User: The target is a DUF4397 domain-containing protein from bacteria, and the chosen site poses an awkward chemical problem. It lies mostly on strands, where acids, a lysine and threonines sit among small greasy patches. A binder has to answer charge, satisfy polar backbone and still bury some hydrophobic surface. The binder is an antibody Fv, with heavy chain HC and light chain LC, each numbered sequentially.
Target sequence: MTITQIKVTKADNELFLIASTARGSSELLHYKSGGNKPVDVTIYPSVILAPGTYSLTMVGVNWGGPSAYEVIVTEDDTDTPYSGGSSSGSVGVDWTQTISINI
Starting HC and LC: VH: EVQLVESGGGLVQPGGSLRLSCAASGFTVSDYYMHWVRKAPGKGLEWVARIYNYIDLIRYADSVKGRFTISADTSKNTAYLQMNSLRAEDTAVYYCSRKETFGNGGIDYWGQGTLVTVSS VL: DIQMTQSPSSLSASVGDRVTITCRASQDVNNYLAWYQEKPGKAPKLLIYSASTLQSGVPSRFSGSRSGTDFTLTISSLQPEDFATYYCQQSFKTPYTFGQGTKVEIK
What can we say about how it sits?

Model: Very little. Structures and outcomes here are all computed, with a model's interface score standing in for any measurement of binding. The model can't place this starting antibody reliably, so it offers no trustworthy contacts. It is the first parent sequence, and a variant replaces it only if predicted to be better.

User: Could LC Y32G with LC S91Y boost the avidity of the binder for the target?

Model: No, the pair is predicted to reduce binding. Tyr32 is in CDR-L1 and Ser91 in CDR-L3. Neither has a dependable contact before or after, so the contacts don't explain the drop. In general terms, Y32G removes an aromatic side chain and S91Y adds one. The parent sequence stays.

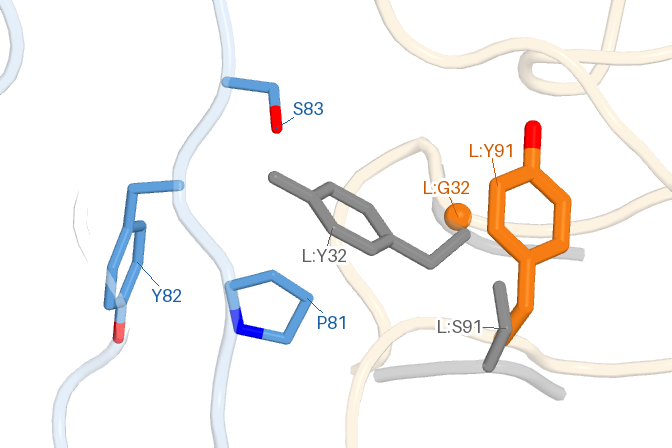
LC Y32G and LC S91Y, with the old side chains gray, the new ones orange and target residues Pro81, Tyr82 and Ser83 blue. Here and below, any dashes link polar atoms that lie close in one sampled model; the text goes by what most predictions agree on, which may be fewer bonds.

User: Tell me plainly whether LC S91Y with LC F92L helps or harms the binder's binding.

Model: Harms, by prediction. Both positions are in CDR-L3. The variant enlarges residue 91 and swaps aromatic Phe92 for aliphatic leucine, but the model still finds no reliable pose. Nothing in the contacts separates the two effects, and the parent sequence is unchanged.

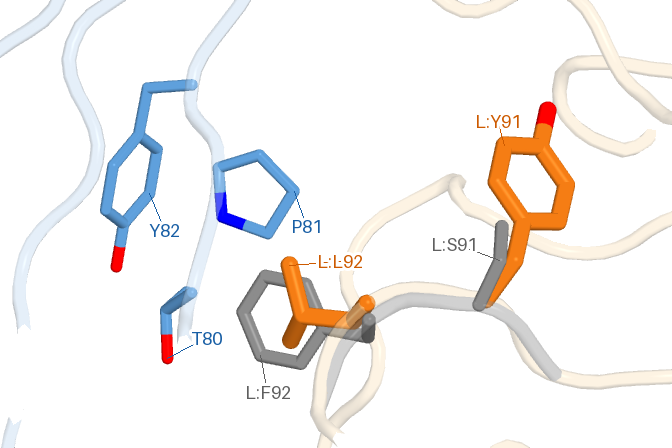
LC S91Y and LC F92L, with target residues Thr80, Pro81 and Tyr82.

User: Does HC Y33W with HC Y52H compromise binding relative to the parent sequence?

Model: Yes, the predicted binding is worse. Tyr33 is in CDR-H1 and Tyr52 in CDR-H2. Tryptophan is bulkier than tyrosine, while histidine is smaller and more polar. With no settled contacts on either side of the comparison, the cause stays open. The parent sequence stands.

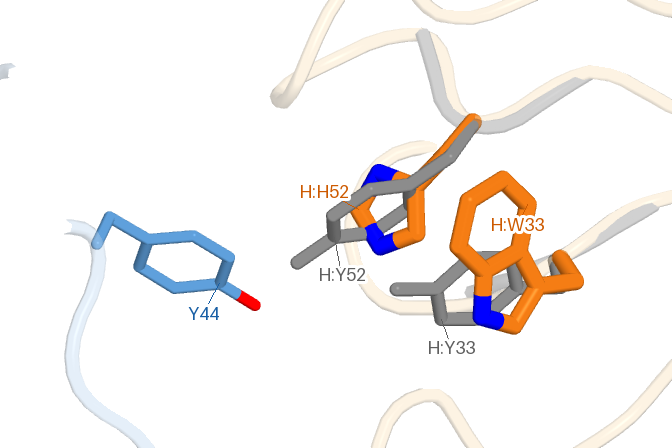
HC Y33W and HC Y52H, the old binder laid onto the new pose, with target residue Tyr44.

User: Sort HC I55V with HC G105K into one of three bins: stronger binder, weaker binder, or no change.

Model: Stronger binder, as predicted. Val55, in CDR-H2, now rests against the target's Lys7, Thr9 and Asp40, where Ile55 had no dependable contact. Lys105, in CDR-H3, finds no steady partner. That makes Val55 the easier one to connect with the gain, but the two were never tried apart. Both substitutions carry forward into the new parent sequence.

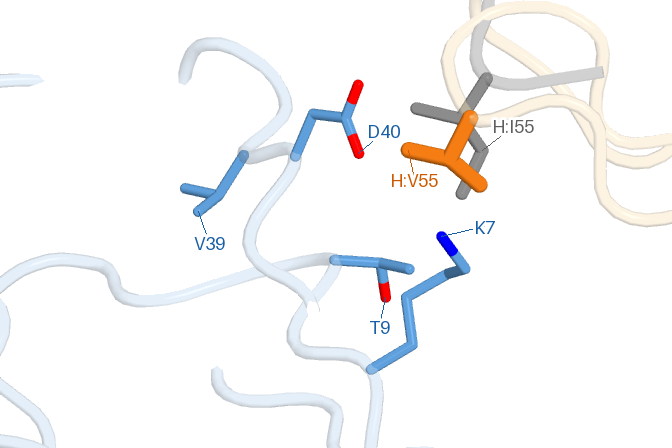
HC I55V beside target residues Lys7, Thr9, Val39 and Asp40.

User: Could LC T94N boost the avidity of the binder for the target?

Model: Yes, it is predicted to boost binding. Thr94, in CDR-L3, hydrogen-bonds through its side chain to the backbone of the target's Asp77 and Asp79, and its own backbone also bonds to Asp79's. Asn94 keeps the side-chain bonds but loses the backbone pairing. Elsewhere, HC Phe102 gains a backbone hydrogen bond to Glu70 and contacts with Ile72 and Asp79, while HC Thr101 gives up a bond to Lys10. Asparagine's polar amide suits exposed backbone, and the new Phe102 contacts may add to the gain. T94N carries forward.

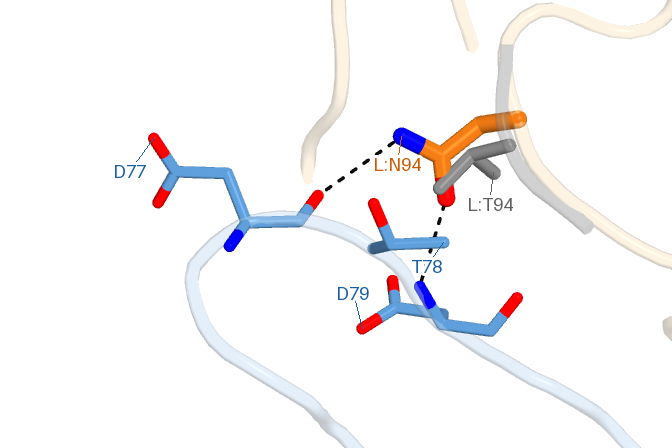
LC T94N beside target residues Asp77, Thr78 and Asp79.

User: Tell me plainly whether HC Y33W with HC E100Q helps or harms the binder's binding.

Model: Harms, and the predicted loss is large. Tyr33 hydrogen-bonds to the target's Glu70 and lies against it; Glu100, in CDR-H3, only grazes Lys10. The variant has no reliable pose, so both contacts go. Gln100 also gives up a negative charge near a lysine, but the blame can't be divided. The parent sequence holds.

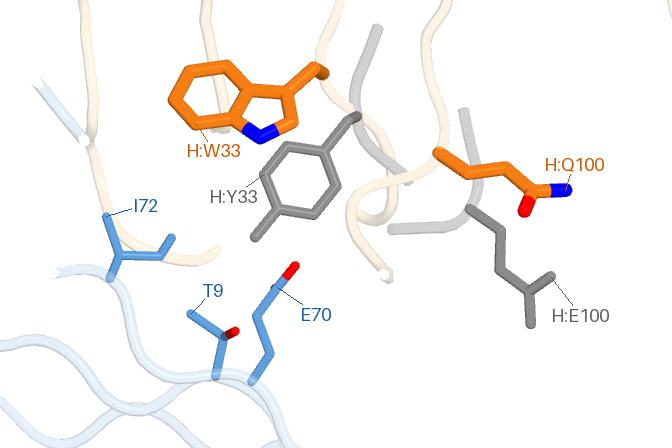
HC Y33W and HC E100Q, with target residues Thr9, Glu70 and Ile72.

User: Does HC Y33R with HC V55R compromise binding relative to the parent sequence?

Model: Yes, severely, according to the prediction. Tyr33 has its bond to Glu70, and Val55 touches Lys7 and Asp40. Neither arginine keeps a dependable contact. Arg33 might have been expected to suit Glu70, but Arg55 puts positive charge beside Lys7, which plausibly repels it. The pair leaves their shares unresolved, and the parent sequence remains.

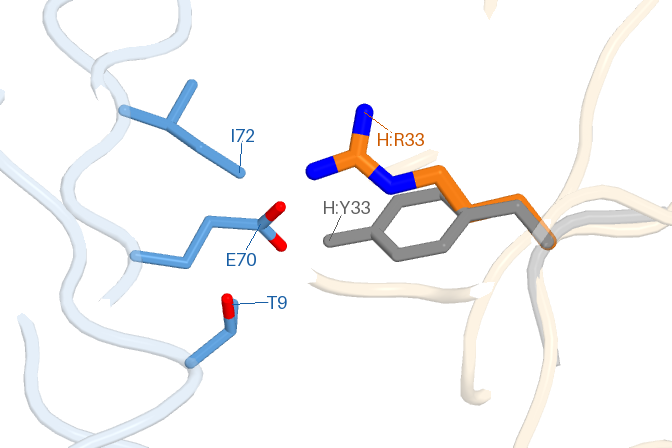
HC Y33R, the variant laid onto the earlier design's pose, with target residues Thr9, Glu70 and Ile72.

User: Sort LC F92Y into one of three bins: stronger binder, weaker binder, or no change.

Model: Weaker binder, by a wide predicted margin. Phe92 lies against the target's Thr80 and Tyr82, and Tyr92 leaves the model without a reliable pose. This is a single substitution, so the loss belongs to it in this parent sequence. Perhaps the added hydroxyl is unwelcome where phenylalanine makes a greasy contact. The parent sequence keeps Phe92.

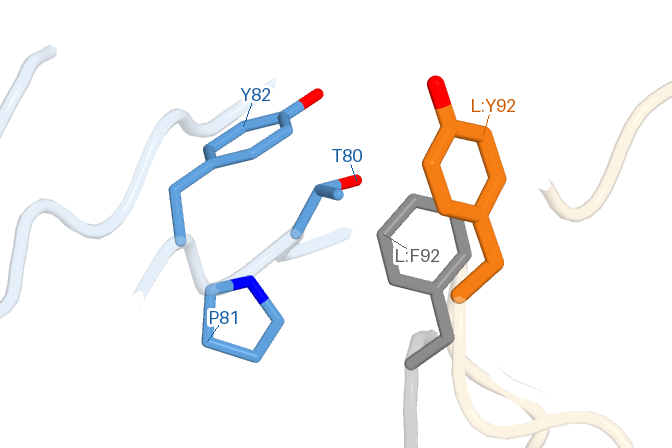
LC F92Y beside target residues Thr80, Pro81 and Tyr82.

User: Could HC Y33W with HC V55I boost the avidity of the binder for the target?

Model: No, it is predicted to reduce binding greatly. Tyr33's bond to Glu70 and Val55's contacts with Lys7 and Asp40 all disappear along with the confident pose. Tryptophan can't replace tyrosine's hydroxyl, and isoleucine is slightly larger than valine; either could matter. The parent sequence stays.

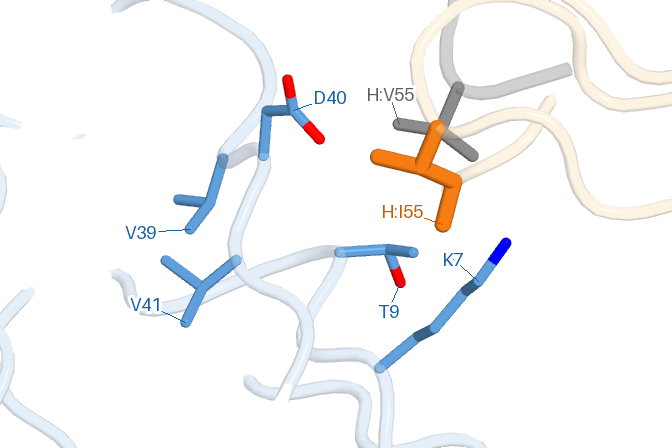
HC V55I beside target residues Lys7, Thr9, Val39, Asp40 and Val41.

User: Tell me plainly whether HC G103N helps or harms the binder's binding.

Model: Harms, with a large predicted drop. Gly103, in CDR-H3, lightly touches the target's Glu70, Pro81 and Ser83. Asn103 has no trustworthy contact. Glycine has no side chain, so the likely trouble is bulk added at a close approach. The parent sequence retains the glycine.

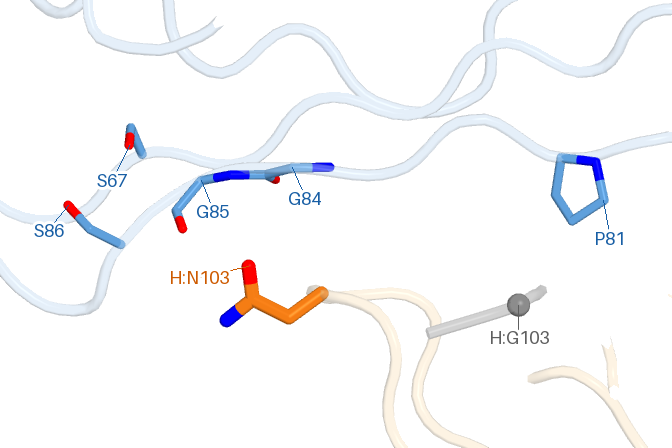
HC G103N, the variant laid onto the earlier design's pose, with target residues Ser67, Pro81, Gly84, Gly85 and Ser86.

User: Does HC Y52F compromise binding relative to the parent sequence?

Model: Yes, by a large predicted margin. Tyr52 rests against the target's Thr9, and Phe52 loses the reliable pose. The substitution removes only a hydroxyl, which has no listed hydrogen bond to the target, so the contacts don't explain so heavy a loss. Tyr52 stays in the parent sequence.

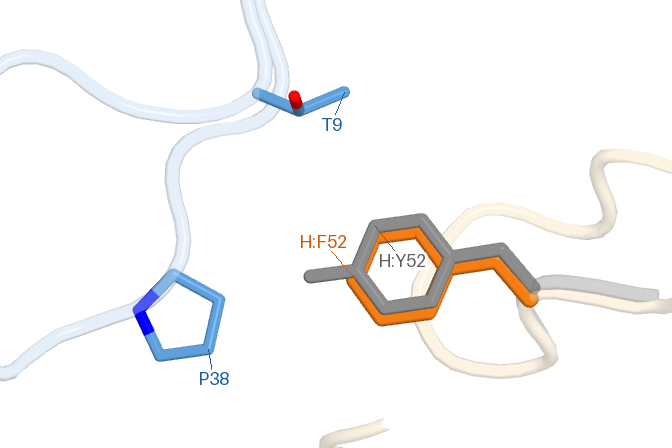
HC Y52F, the variant laid onto the earlier design's pose, with target residues Thr9 and Pro38.

User: Sort HC R50N with HC R59K into one of three bins: stronger binder, weaker binder, or no change.

Model: Weaker binder, and far weaker by prediction. Both arginines, in CDR-H2, form salt bridges with the target's Asp79. Arg59 also lies against Asp77 and hydrogen-bonds to its backbone. Asn50 is uncharged, so it can't keep its salt bridge, a likely part of the loss. Lys59 keeps the charge, and its share is unclear. Both arginines remain in the parent sequence.

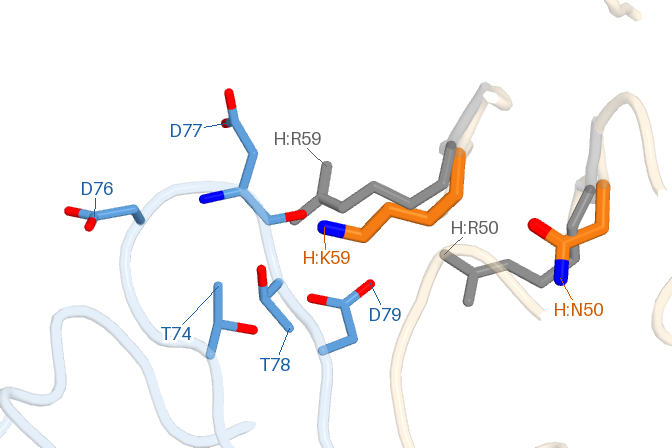
HC R50N and HC R59K, the variant laid onto the earlier design's pose, with target residues Thr74, Asp76, Asp77, Thr78 and Asp79.

User: Could HC T101V with LC F92Y boost the avidity of the binder for the target?

Model: Yes, the predicted boost is large, even though F92Y alone was predicted to be very harmful. The antibody shifts on the target. Val101, in CDR-H3, now brushes Ile72 and Pro81 instead of Lys10 and Glu70, while Tyr92 merely grazes Thr78. HC Tyr52 moves from Thr9 to Ile72, and HC Tyr54 settles on Thr9 and hydrogen-bonds to Val39's backbone. Tyr33's bond to Glu70 and Val55's contact with Asp40 are lost. Valine's greasy side chain plausibly suits its new neighbours, but T101V was never tested alone. Both substitutions carry forward.

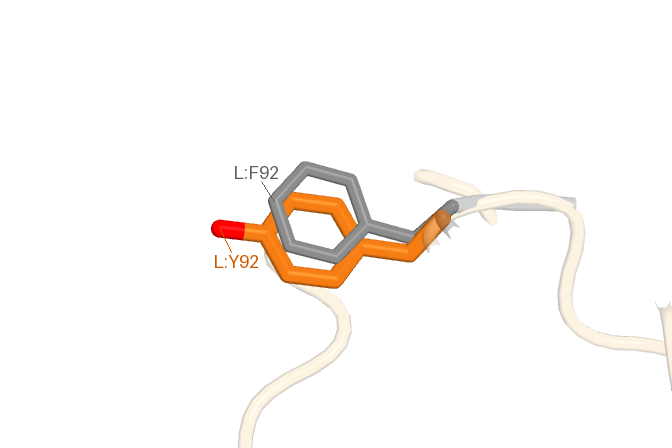
LC F92Y, the old binder laid onto the new pose, with no target residue close enough to be drawn.

User: Tell me plainly whether LC N94T helps or harms the binder's binding.

Model: Harms, in the prediction. Asn94's side chain bonds to Asp77's backbone and rests on that residue, while its own backbone bonds to Thr78. Thr94 keeps those hydrogen bonds and adds bonds to Asp79, yet the pose shifts. HC Tyr52 leaves Ile72, and Tyr54 loses Thr9 and its bond to Val39. Those losses may outweigh the local gains, including new HC contacts from Val55, Leu57 and Arg59. The parent sequence keeps Asn94.

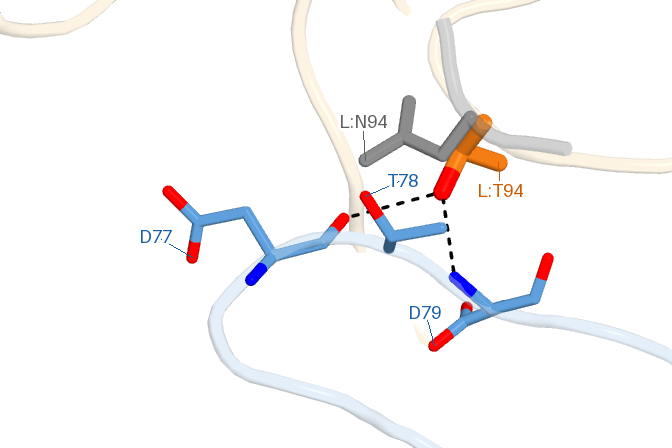
LC N94T, the old binder laid onto the new pose, with target residues Asp77, Thr78 and Asp79.

User: Does HC Y33M with HC R59Q compromise binding relative to the parent sequence?

Model: Yes, with a large predicted loss. In the shifted pose Tyr33 only grazes Asp79 and Pro81, whereas Arg59 has its salt bridge to Asp79 and its hold on Asp77. Gln59 is neutral and can't form that salt bridge, which probably contributes. Met33's part is unresolved. The parent sequence is unchanged.

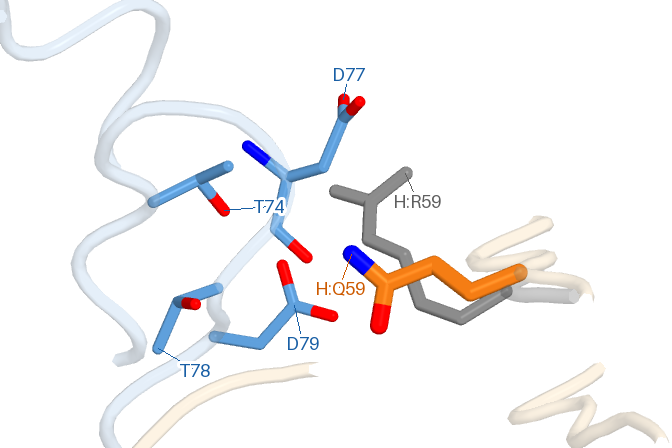
HC R59Q, the variant laid onto the earlier design's pose, with target residues Thr74, Asp77, Thr78 and Asp79.

User: Sort HC R59K with LC Y32F into one of three bins: stronger binder, weaker binder, or no change.

Model: Weaker binder, again with a large predicted drop. Lysine keeps Arg59's positive charge, but the model no longer finds the contacts with Asp77 and Asp79. Tyr32 only skims Thr80, and Phe32 removes its hydroxyl. Charge alone evidently doesn't preserve the pose, though the pair hides which change matters more. The parent sequence stays.

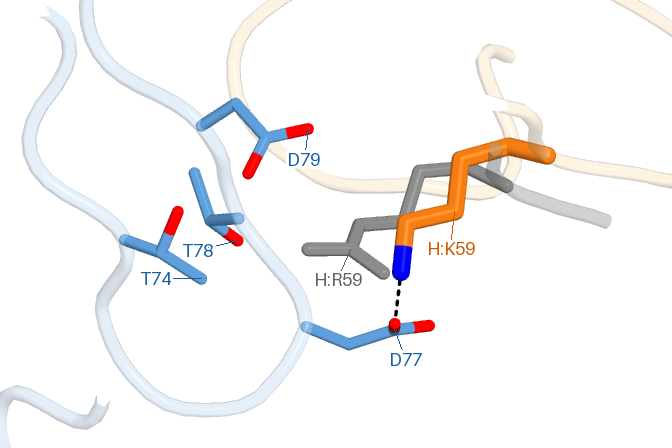
HC R59K beside target residues Thr74, Asp77, Thr78 and Asp79.

User: Could HC Y52L with HC F102S boost the avidity of the binder for the target?

Model: No, it is predicted to reduce binding sharply. Tyr52 rests on Ile72, and Phe102, in CDR-H3, spreads over Glu70, Ile72, Pro81, Tyr82 and Ser83. Ser102 is small and polar, so it can't cover that surface, a likely cause of loss. Leu52 may add to it. Both aromatics stay in the parent sequence.

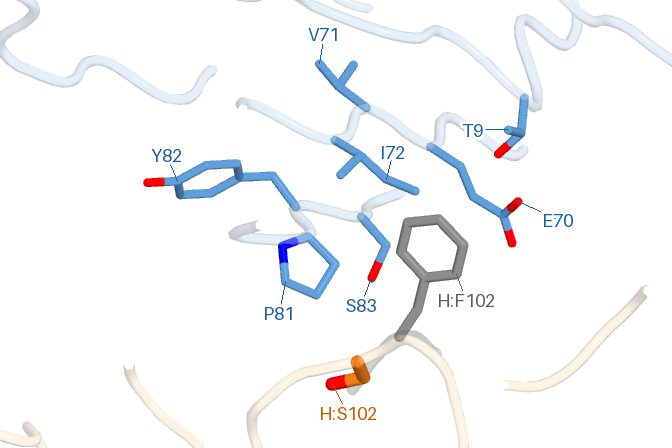
HC F102S, the variant laid onto the earlier design's pose, with target residues Thr9, Glu70, Val71, Ile72, Pro81, Tyr82 and Ser83.

User: Tell me plainly whether HC F102L helps or harms the binder's binding.

Model: Harms, and the predicted loss is large. Here the substitution at Phe102 stands alone. Leucine is still hydrophobic, yet the broad contact from Glu70 to Ser83 vanishes with the confident pose. Leucine's smaller, non-aromatic side chain probably can't fill the same space. The parent sequence keeps Phe102.

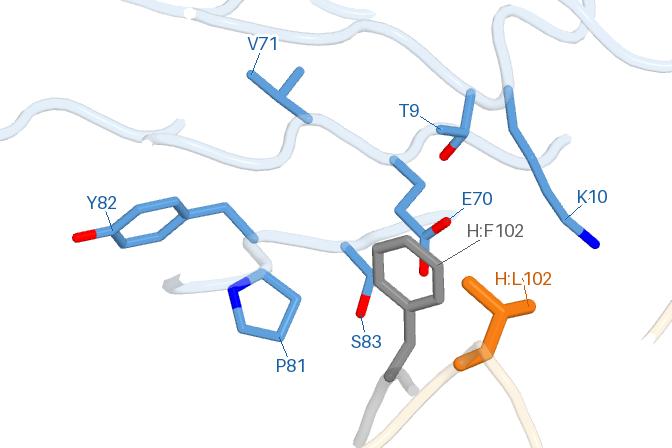
HC F102L beside target residues Thr9, Lys10, Glu70, Val71, Pro81, Tyr82 and Ser83.

User: Which sequence stands as the best, and what does it carry?

Model: The best is the variant that brought in HC T101V and LC F92Y, on top of HC I55V, HC G105K and LC T94N. It is predicted to bind far better than the start, with a confident interface.
Best HC and LC: VH: EVQLVESGGGLVQPGGSLRLSCAASGFTVSDYYMHWVRKAPGKGLEWVARIYNYVDLIRYADSVKGRFTISADTSKNTAYLQMNSLRAEDTAVYYCSRKEVFGNKGIDYWGQGTLVTVSS VL: DIQMTQSPSSLSASVGDRVTITCRASQDVNNYLAWYQEKPGKAPKLLIYSASTLQSGVPSRFSGSRSGTDFTLTISSLQPEDFATYYCQQSYKNPYTFGQGTKVEIK

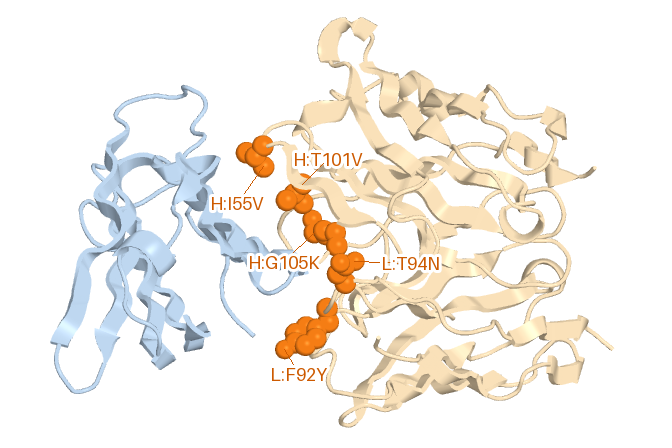
The whole final complex, target pale blue and binder pale orange, with side chains that differ from the start as orange spheres.

User: So what does this target want from a binder?

Model: The predictions favor three kinds of side chain. First, positive charge for the acids: HC Arg50 and Arg59 both reach Asp79, and Arg59 also holds Asp77. Every variant that changes them is predicted to be far worse, even with lysine at 59, though always alongside another substitution.

Second, aromatic surface. HC Phe102 covers the patch from Glu70 to Ser83, and leucine alone fails there. HC Tyr52 belongs on Ile72, with Tyr54 on Thr9 and Pro38, bonding to Val39's backbone. Phenylalanine at 52 failed alone, but in the earlier pose. HC Val55 and Leu57 add smaller greasy contacts; arginine and isoleucine at 55 fared badly, but only beside changes at Tyr33.

Third, a compact polar group for backbone: LC Asn94 is favored over threonine in both poses.

Avoid bulk at HC Gly103, and be wary of replacing HC Tyr33, since no paired substitution there is predicted to help. Judge LC residue 92 in context: tyrosine is predicted to hurt alone but to work with HC Val101. Whether any of these designs really binds remains unknown.